Shaping a minibinder for a helical site on a DUF1090 protein

A helical protein surface that mixes hydrocarbon with charged groups poses a chemical problem: a binder has to cover the oily parts while leaving each charge either a partner or access to water. Our target, a DUF1090 domain-containing protein from Enterobacteriaceae, presents such a surface to a helical minibinder of 63 residues.

Target sequence: MNKSTYVLAGIVALVPFFSARAATGCEAKRQEIKQQINLAQSYGNEHRVVGLQKALSELNANCTDDRLRLEREADVRKKEQKVEERRQELAEAKADGREDKIRKKQEKLEEAQDELTEAKNILNK

Starting binder: QSLVEAILEATGGNFDAAFEALLEHFEREVRESKDEGDMSILDDYLASLDEYYAKYAEYEAQQ

The two are predicted to dock like this:
């Protein structure tokens, strides 16, 4: 008398959820552009649709995960260099003793640190 | 001055002409690139397209 119950349990247990994982790399970029195309179409924004379709065509032709990773890693290193530059500027402002300059350089350092954090987060997207 | 601002200035605020110029600029950047896998050209284009749309939406709201 439990045959219907086994069928339901078996179906649920056999359904893979791998498609629920976030795409990464080039596939993530493709999915984002496709979503923006669908949204632009729903608004009737033809310029945006055409522009995004061109972006999607270029992405499909030239994006590889290995190359995208290398570019993202290079951006992280560039942001690391920017943070170091801001640290040196702050140290110079502190040596001068000008409070307004110190506050400004602290703000620039925090901005650079946020950019570095964002670049590191992008590595796995 | 951003690329979109420069193009809009060059076209006298003609948004249709500016859009075509933006697409042509992107195609030229891709064609002249020595590194086909360089995604920065694509990322810069996407940012410019977002700026173009934002300015177009502002213009339409004023009409």
């Amino acid at each position: 008398m439990n045959k219907s119950t086994y069928v339901l349990a078996g179906i649920v247990a056999l359904v893979p959820f791998f498609s629920a994982r976030a795409a990464t790399g080039c596939e993530a970029k493709r999915q984002e552009i496709k979503q923006q195309i669908n949204l632009a179409q729903s608004y009737g924004n033809e310029h945006r649709v055409v522009g995004l379709q061109k972006a999607l065509s270029e992405l499909n032709a030239n994006c590889t995960d290995d190359r995208l990773r290398l570019e993202r890693e290079a951006d992280v290193r560039k942001k690391e260099q920017k943070v170091e530059e801001r640290r040196q500027e702050l140290a110079e402002a502190k040596a001068d003793g000008r409070e307004d300059k110190i506050r400004k350089k602290q703000e620039k350092l925090e901005e650079a640190q946020d950019e570095l954090t964002e670049a590191k987060n992008i590595l796995n997207k | 001055q951003s690329l979109v601002e420069a193009i809009l200035e060059a076209t006298g605020g003609n948004f249709d002409a500016a859009f075509e110029a933006l697409l042509e600029h992107f195609e030229r950047e891709v064609r002249e690139s020595k590194d086909e896998g360089d995604m920065s050209i694509l990322d810069d284009y996407l940012a410019s397209l977002d700026e173009y749309y934002a300015k177009y939406a502002e213009y339409e709201a004023q009409q």

All structures and binding effects described here come from computation, and none has been measured in a laboratory. Each mutant is made from the running best, initially the starting binder, and ranked against it. Substitutions are always in the binder.

Problem: What happens when Asp43, in the binder's third helix, changes to Lys?

Solution: The mutant ranks far worse and is set aside. Asp43 forms a salt bridge with target Lys29, whereas the mutant cannot be placed reliably on the target. Lysine probably turns an attraction into a repulsion between positive charges.

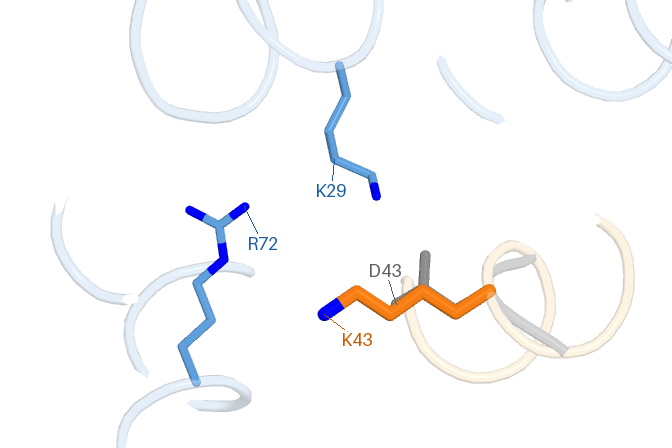
Asp43 to Lys, overlaid on the earlier pose near target Lys29 and Arg72, with the old side chain gray, the new one orange and target residues blue. Each close-up shows one of several predicted models, with close polar atoms joined by dashes; the description keeps to bonds found in a majority of the models.

Problem: How does Asp16 to Asn, in the second helix, fare?

Solution: It is predicted to bind far worse. Asp16 only grazes target His47, yet replacing its charged group with an amide leaves no dependable model of the complex. So faint a contact does not explain the drop.

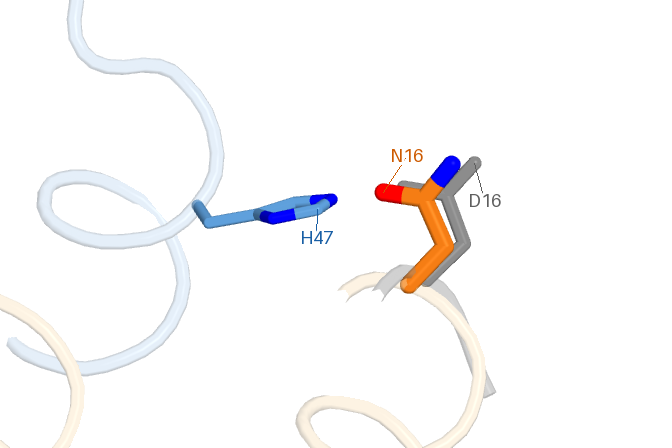
Asp16 to Asn beside target His47.

Problem: What about Glu27 to Gln together with Leu49 to Met?

Solution: This pair ranks far worse. Glu27, in the second helix, makes a salt bridge with target Lys54, while Leu49, in the third, rests on target Gly51 and Leu52. The mutant's position is uncertain. Either the lost charge or the longer, more flexible methionine could contribute.

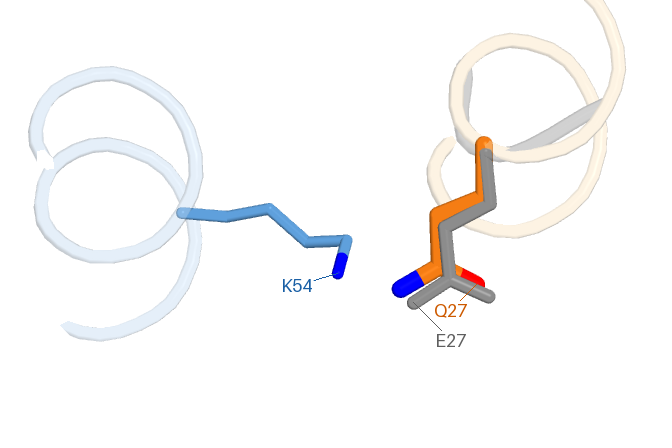
Glu27 to Gln, overlaid on the earlier pose beside target Lys54.

Problem: What do Phe19 to Tyr and Gly37 to Pro do together?

Solution: The mutant is predicted to bind far more weakly, with no convincing placement. Phe19, in the second helix, lies against target His47 and Val50, and loop residue Gly37 brushes target Asn62, Arg67 and Glu71. The added hydroxyl may fit poorly, or proline may restrict the loop, but these effects cannot be separated.

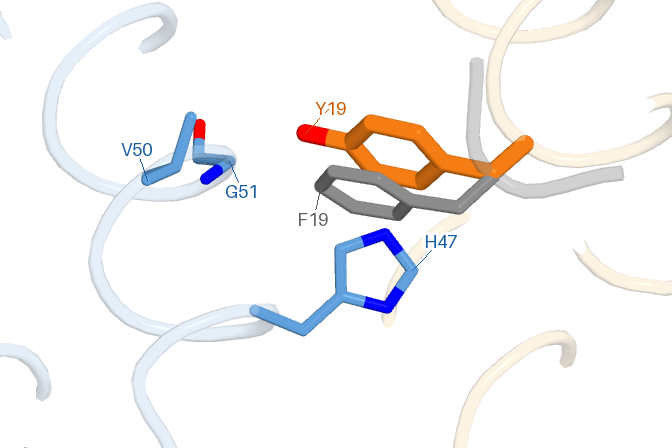
Phe19 to Tyr near target His47, Val50 and Gly51.

Problem: Where does Gly37 to Tyr rank?

Solution: It ranks worse, so the starting binder remains the running best. Tyrosine sits against target Asn62, which glycine only brushes. However, binder Met39 trades that same residue for target Lys29, and binder Leu46 leaves target Ala55. The ring appears to make its contact at the expense of existing packing.

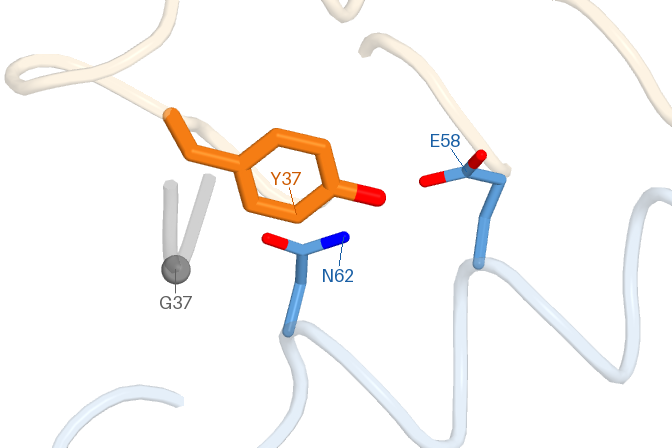
Gly37 to Tyr near target Glu58 and Asn62, with the old binder overlaid on the new pose.

Problem: What is the effect of Asp38 to Phe, at the start of the third helix?

Solution: The mutant is predicted to bind more tightly and becomes the running best. Asp38 holds a negative charge close to another, target Glu71. Phe38 instead nestles against target Glu58, Leu59, Asn62 and Cys63, and its backbone hydrogen bonds to Glu71. Relief of repulsion and burial of the ring probably both help.

Nearby contacts adjust. Binder Phe26 reaches target Ala55, and binder Met39 and Leu42 meet target Lys29. Meanwhile, Met39 gives up target Asn62 and Cys63, and binder Val30 gives up target Glu58, all residues that the new ring touches.

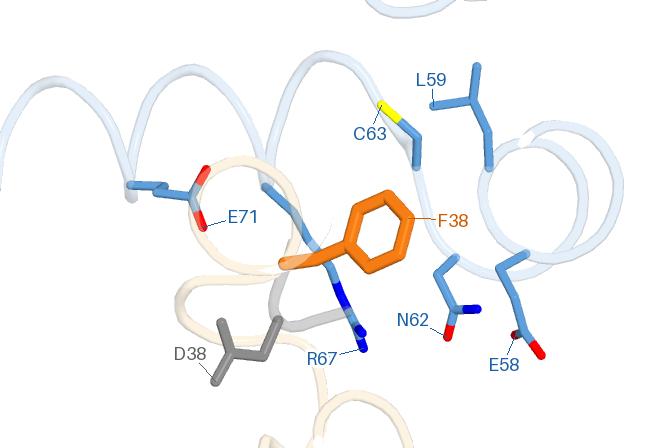
Asp38 to Phe among target Glu58, Leu59, Asn62, Cys63, Arg67 and Glu71.

Problem: What follows from Asp44 to Arg plus Tyr52 to Phe, both in the third helix?

Solution: The mutant ranks far better, and both substitutions join Phe38 in the running best. Position 44 has no lasting target contact before or after. Phe52 stays against target His47 but lacks tyrosine's hydrogen bond to it, and binder Asp16 now bonds to that histidine. Removing the hydroxyl may free the histidine for a new partner, while Arg44 could act through overall charge or helix stability. Neither substitution can take the credit alone.

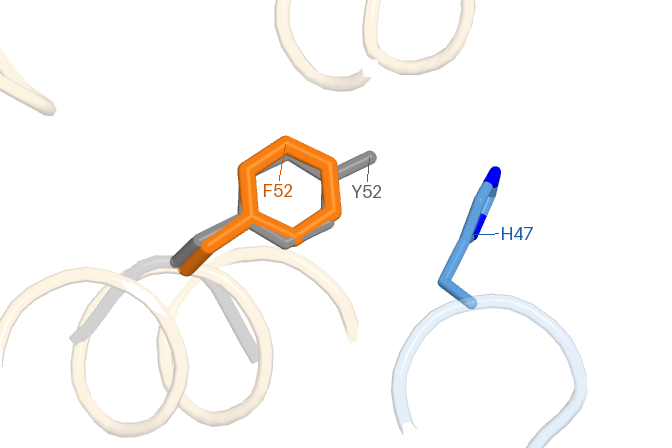
Tyr52 to Phe beside target His47.

Problem: How does the binder respond to Phe38 to Asn with Leu42 to Gln?

Solution: It is predicted to bind far worse. Phe38 and Leu42, a helical turn apart, both touch target Leu59, and Leu42 also covers target Lys29 and Ala55. With polar amides in their places, no trustworthy arrangement emerges. This suggests that the patch needs hydrophobic cover, though each position's share is unknown.

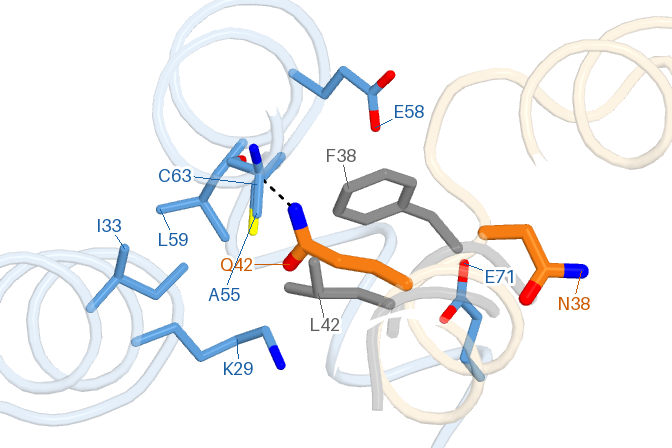
Leu42 to Gln and Phe38 to Asn near target Lys29, Ala55, Glu58, Leu59 and Cys63.

Problem: What about Phe19 to Leu combined with Phe38 to Lys?

Solution: The combination ranks far worse. Leu19 keeps target His47 and Val50 but misses Gly51. Of the phenylalanine's target partners, Lys38 retains only Asn62. Binder Met39 and Leu42 also leave target Lys29, and a new salt bridge from binder Asp35 to target Arg67 does not compensate. Lost packing at position 38 is a plausible cause, but Leu19 may contribute.

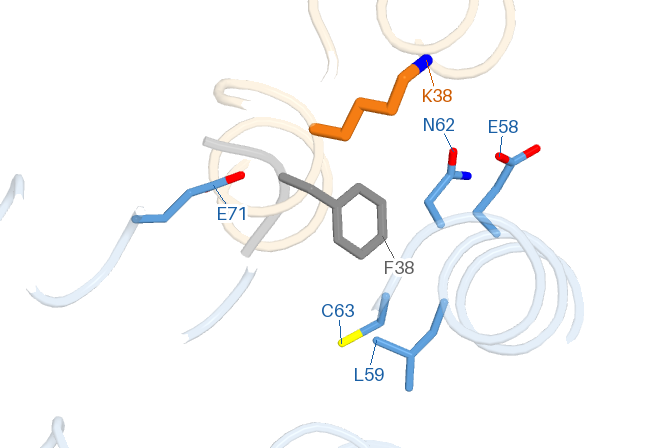
Phe38 to Lys among target Glu58, Leu59, Asn62, Cys63 and Glu71.

Problem: How does Phe19 to His compare?

Solution: It ranks about the same, and Phe19 stays. Histidine still lies against target His47 and Val50, losing Gly51 but adding a hydrogen bond to the His47 backbone. Binder Tyr53 moves from target Asn45 to His47 as binder Phe52 lets go of it. These gains and losses seem to balance.

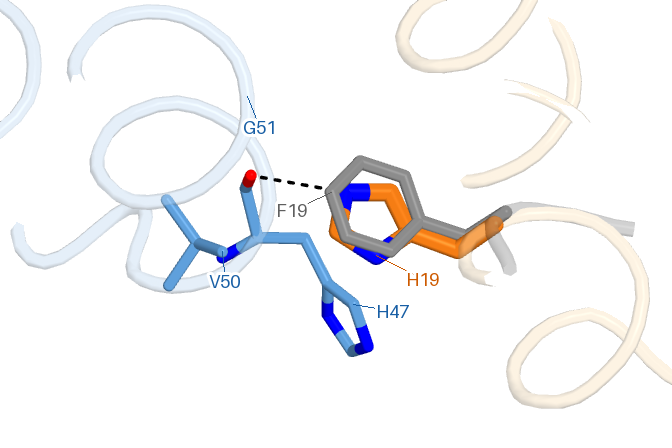
Phe19 to His near target His47, Val50 and Gly51.

Problem: What comes of Glu27 to Val alongside Leu42 to Met?

Solution: Predicted binding is essentially unchanged, and neither is kept. Val27 cannot form the salt bridge to target Lys54 and scarcely reaches it. Met42 loses target Lys29 but still covers Ala55 and Leu59. Unless the effects cancel, the bridge looks dispensable and methionine looks a fair substitute for leucine here.

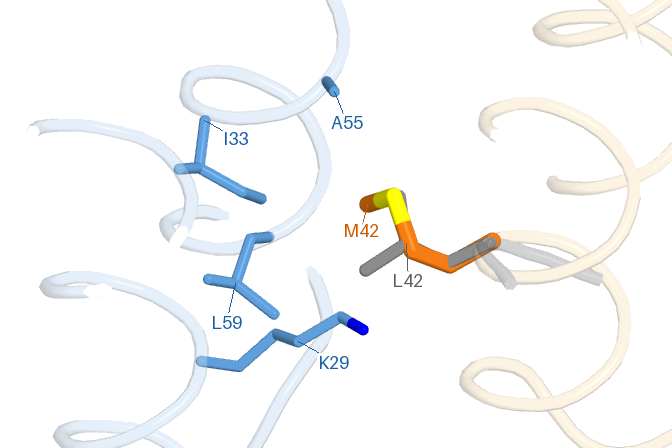
Leu42 to Met near target Lys29, Ile33, Ala55 and Leu59.

Problem: What does Val30 to Tyr do in the second helix?

Solution: The mutant is predicted to bind more weakly. Valine only skims target Glu58 and Asn62. Tyrosine settles onto Glu58, but binder Phe26, a turn away, loses both that residue and target Lys54. The two rings may be competing for the same surface.

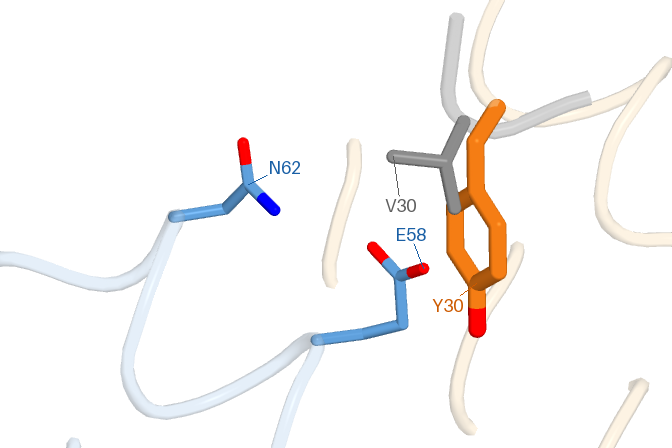
Val30 to Tyr beside target Glu58 and Asn62.

Problem: Where does Glu27 to Asp leave the design?

Solution: It ranks about level with the running best, which stays in place. The shorter acid preserves the salt bridge to target Lys54, but no longer lies along that side chain and sits near the like charge of target Glu58. The exact reach of this residue seems to matter little.

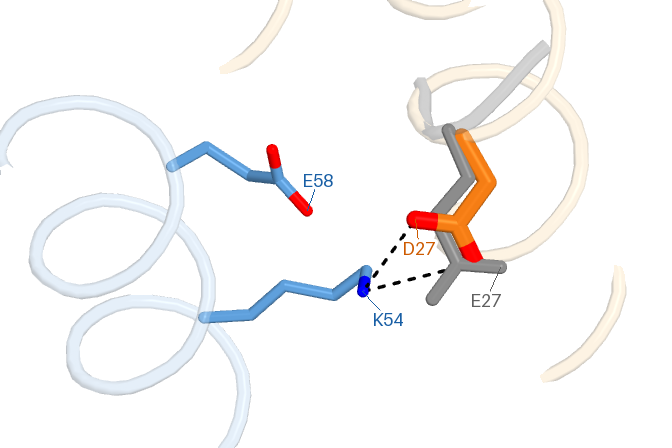
Glu27 to Asp near target Lys54 and Glu58.

Problem: How does Ser40 to Arg, early in the third helix, turn out?

Solution: It ranks worse. The backbone hydrogen bond to target Glu71 survives, and arginine adds a salt bridge to target Asp75. These contacts do not account for the decline, a reminder that an extra ion pair need not improve a design.

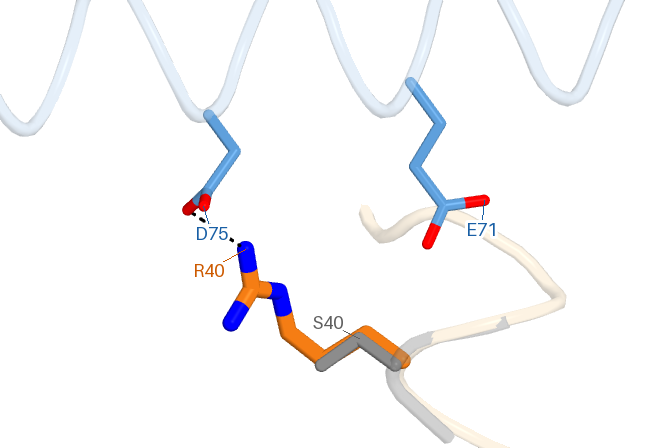
Ser40 to Arg near target Glu71 and Asp75.

Problem: What happens with Asp50 to Asn, farther along that helix?

Solution: The mutant is predicted to bind about as well, and Asp50 is retained. A salt bridge with target Arg48 becomes a hydrogen bond to the same residue. A neutral polar partner apparently serves this arginine adequately.

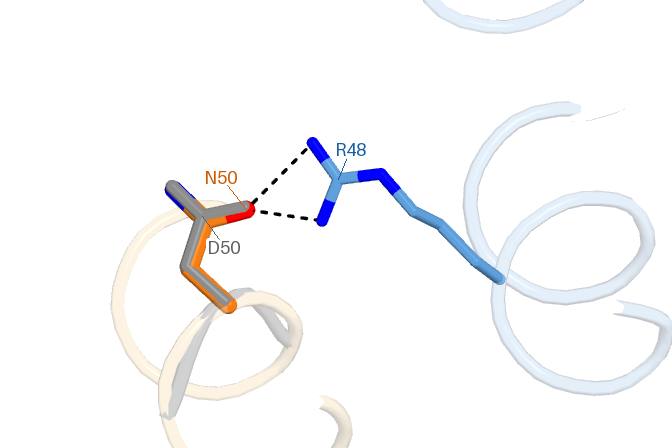
Asp50 to Asn beside target Arg48.

Problem: What is the result of Glu27 to Ser with Tyr56 to Phe?

Solution: The pair ranks about the same and is not carried forward. Serine replaces the salt bridge to target Lys54 with a hydrogen bond. Phe56, in the third helix, leans on target His47 as tyrosine does, suggesting that the hydroxyl is optional. Binder Leu42 loses target Leu59 without an evident net cost.

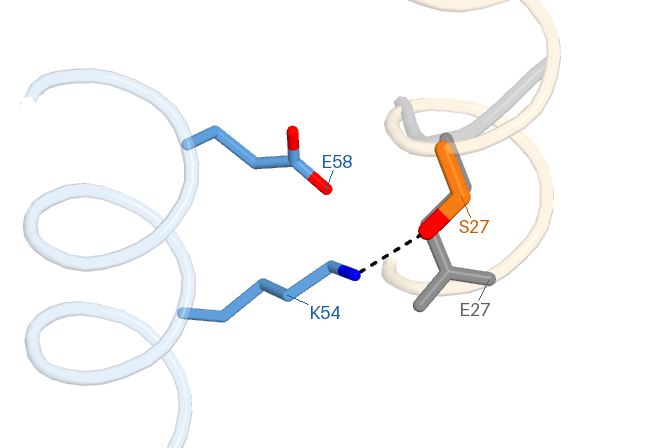
Glu27 to Ser near target Lys54 and Glu58.

Problem: How does Leu42 to Trp fare?

Solution: It is predicted to bind far more weakly. Tryptophan keeps target Ala55 and Leu59, exchanges Lys29 for Glu58, and hydrogen bonds to the Ala55 backbone. Although some contacts form elsewhere, binder Phe38 loses target Glu58, binder Phe19 loses target Gly51, and binder Asp16 loses its bond to target His47. Such widespread changes suggest that the bulky ring shifts how the binder sits.

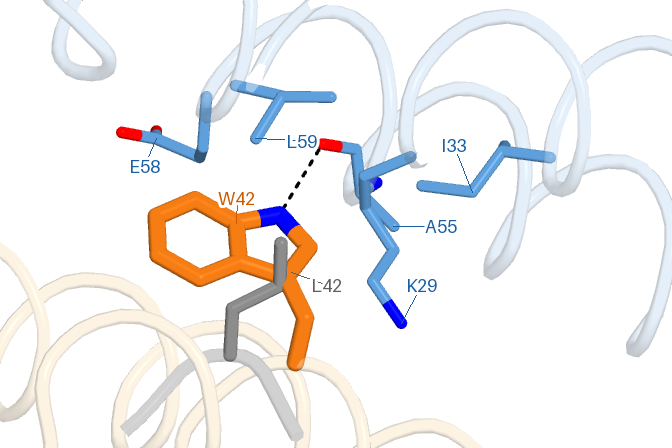
Leu42 to Trp among target Lys29, Ile33, Ala55, Glu58 and Leu59.

Problem: What about Met39 to Tyr, near the start of the third helix?

Solution: The mutant ranks worse. Methionine spans target Lys29 and Leu68. Tyrosine leaves Lys29, lies against target Cys63, Arg67, Leu68 and Glu71, and hydrogen bonds to the backbone of target Thr64. Meanwhile, binder Phe38, Leu42 and Tyr56 lose target Cys63, Leu59 and His47, respectively. The disturbed packing probably outweighs the additions.

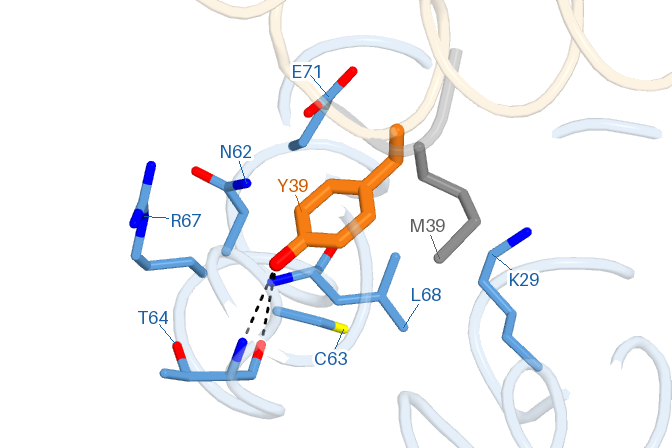
Met39 to Tyr near target Lys29, Cys63, Thr64, Arg67, Leu68 and Glu71.

Problem: What does Asp16 to Asn do in the present running best?

Solution: It is predicted to bind about equally well, so Asp16 stays. Acid and amide both hydrogen bond to target His47. The same substitution ranks far worse in the starting binder, so the improved interface may be better able to absorb a small change.

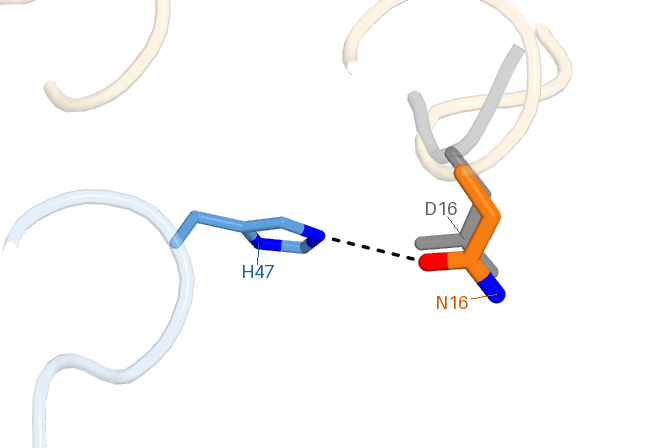
Asp16 to Asn next to target His47.

The best design overall carries Asp38 to Phe, Asp44 to Arg and Tyr52 to Phe. It ranks far better than the starting binder, and its interface is modelled with confidence.

Final sequence: QSLVEAILEATGGNFDAAFEALLEHFEREVRESKDEGFMSILDRYLASLDEFYAKYAEYEAQQ

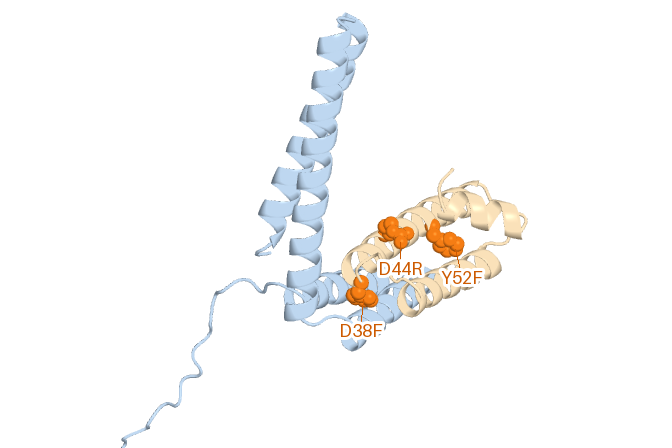
The final complex, with the target pale blue, the binder pale orange and side chains that differ from the start as orange spheres.

For this target, the predictions favor a hydrophobic cluster at the start of the binder's third helix. Position 38 suits phenylalanine, which covers the surface around target Leu59 and Cys63 and keeps an acid away from target Glu71. Position 39 prefers methionine to tyrosine, and position 42 suits a medium-sized nonpolar chain, leucine or apparently methionine. Binder Phe26, Tyr45 and Leu49 extend the packing along the target helix from Gly51 to Glu58, though none is varied alone.

Around target His47, the predictions favor rings at binder positions 19, 52 and 56 and a hydrogen bonding partner at 16. The evidence for Phe52 comes only in company with Arg44. Among the charged binder positions, 43 is far better as aspartate than as lysine opposite target Lys29, whereas 50 accepts an amide and 27 tolerates several smaller side chains in the improved design.

The predictions argue against making positions 38 and 42 polar together, against arginine at 40, and against large rings at 30, 37, 39 or 42. Each of those rings gains contacts of its own while other binder residues lose theirs.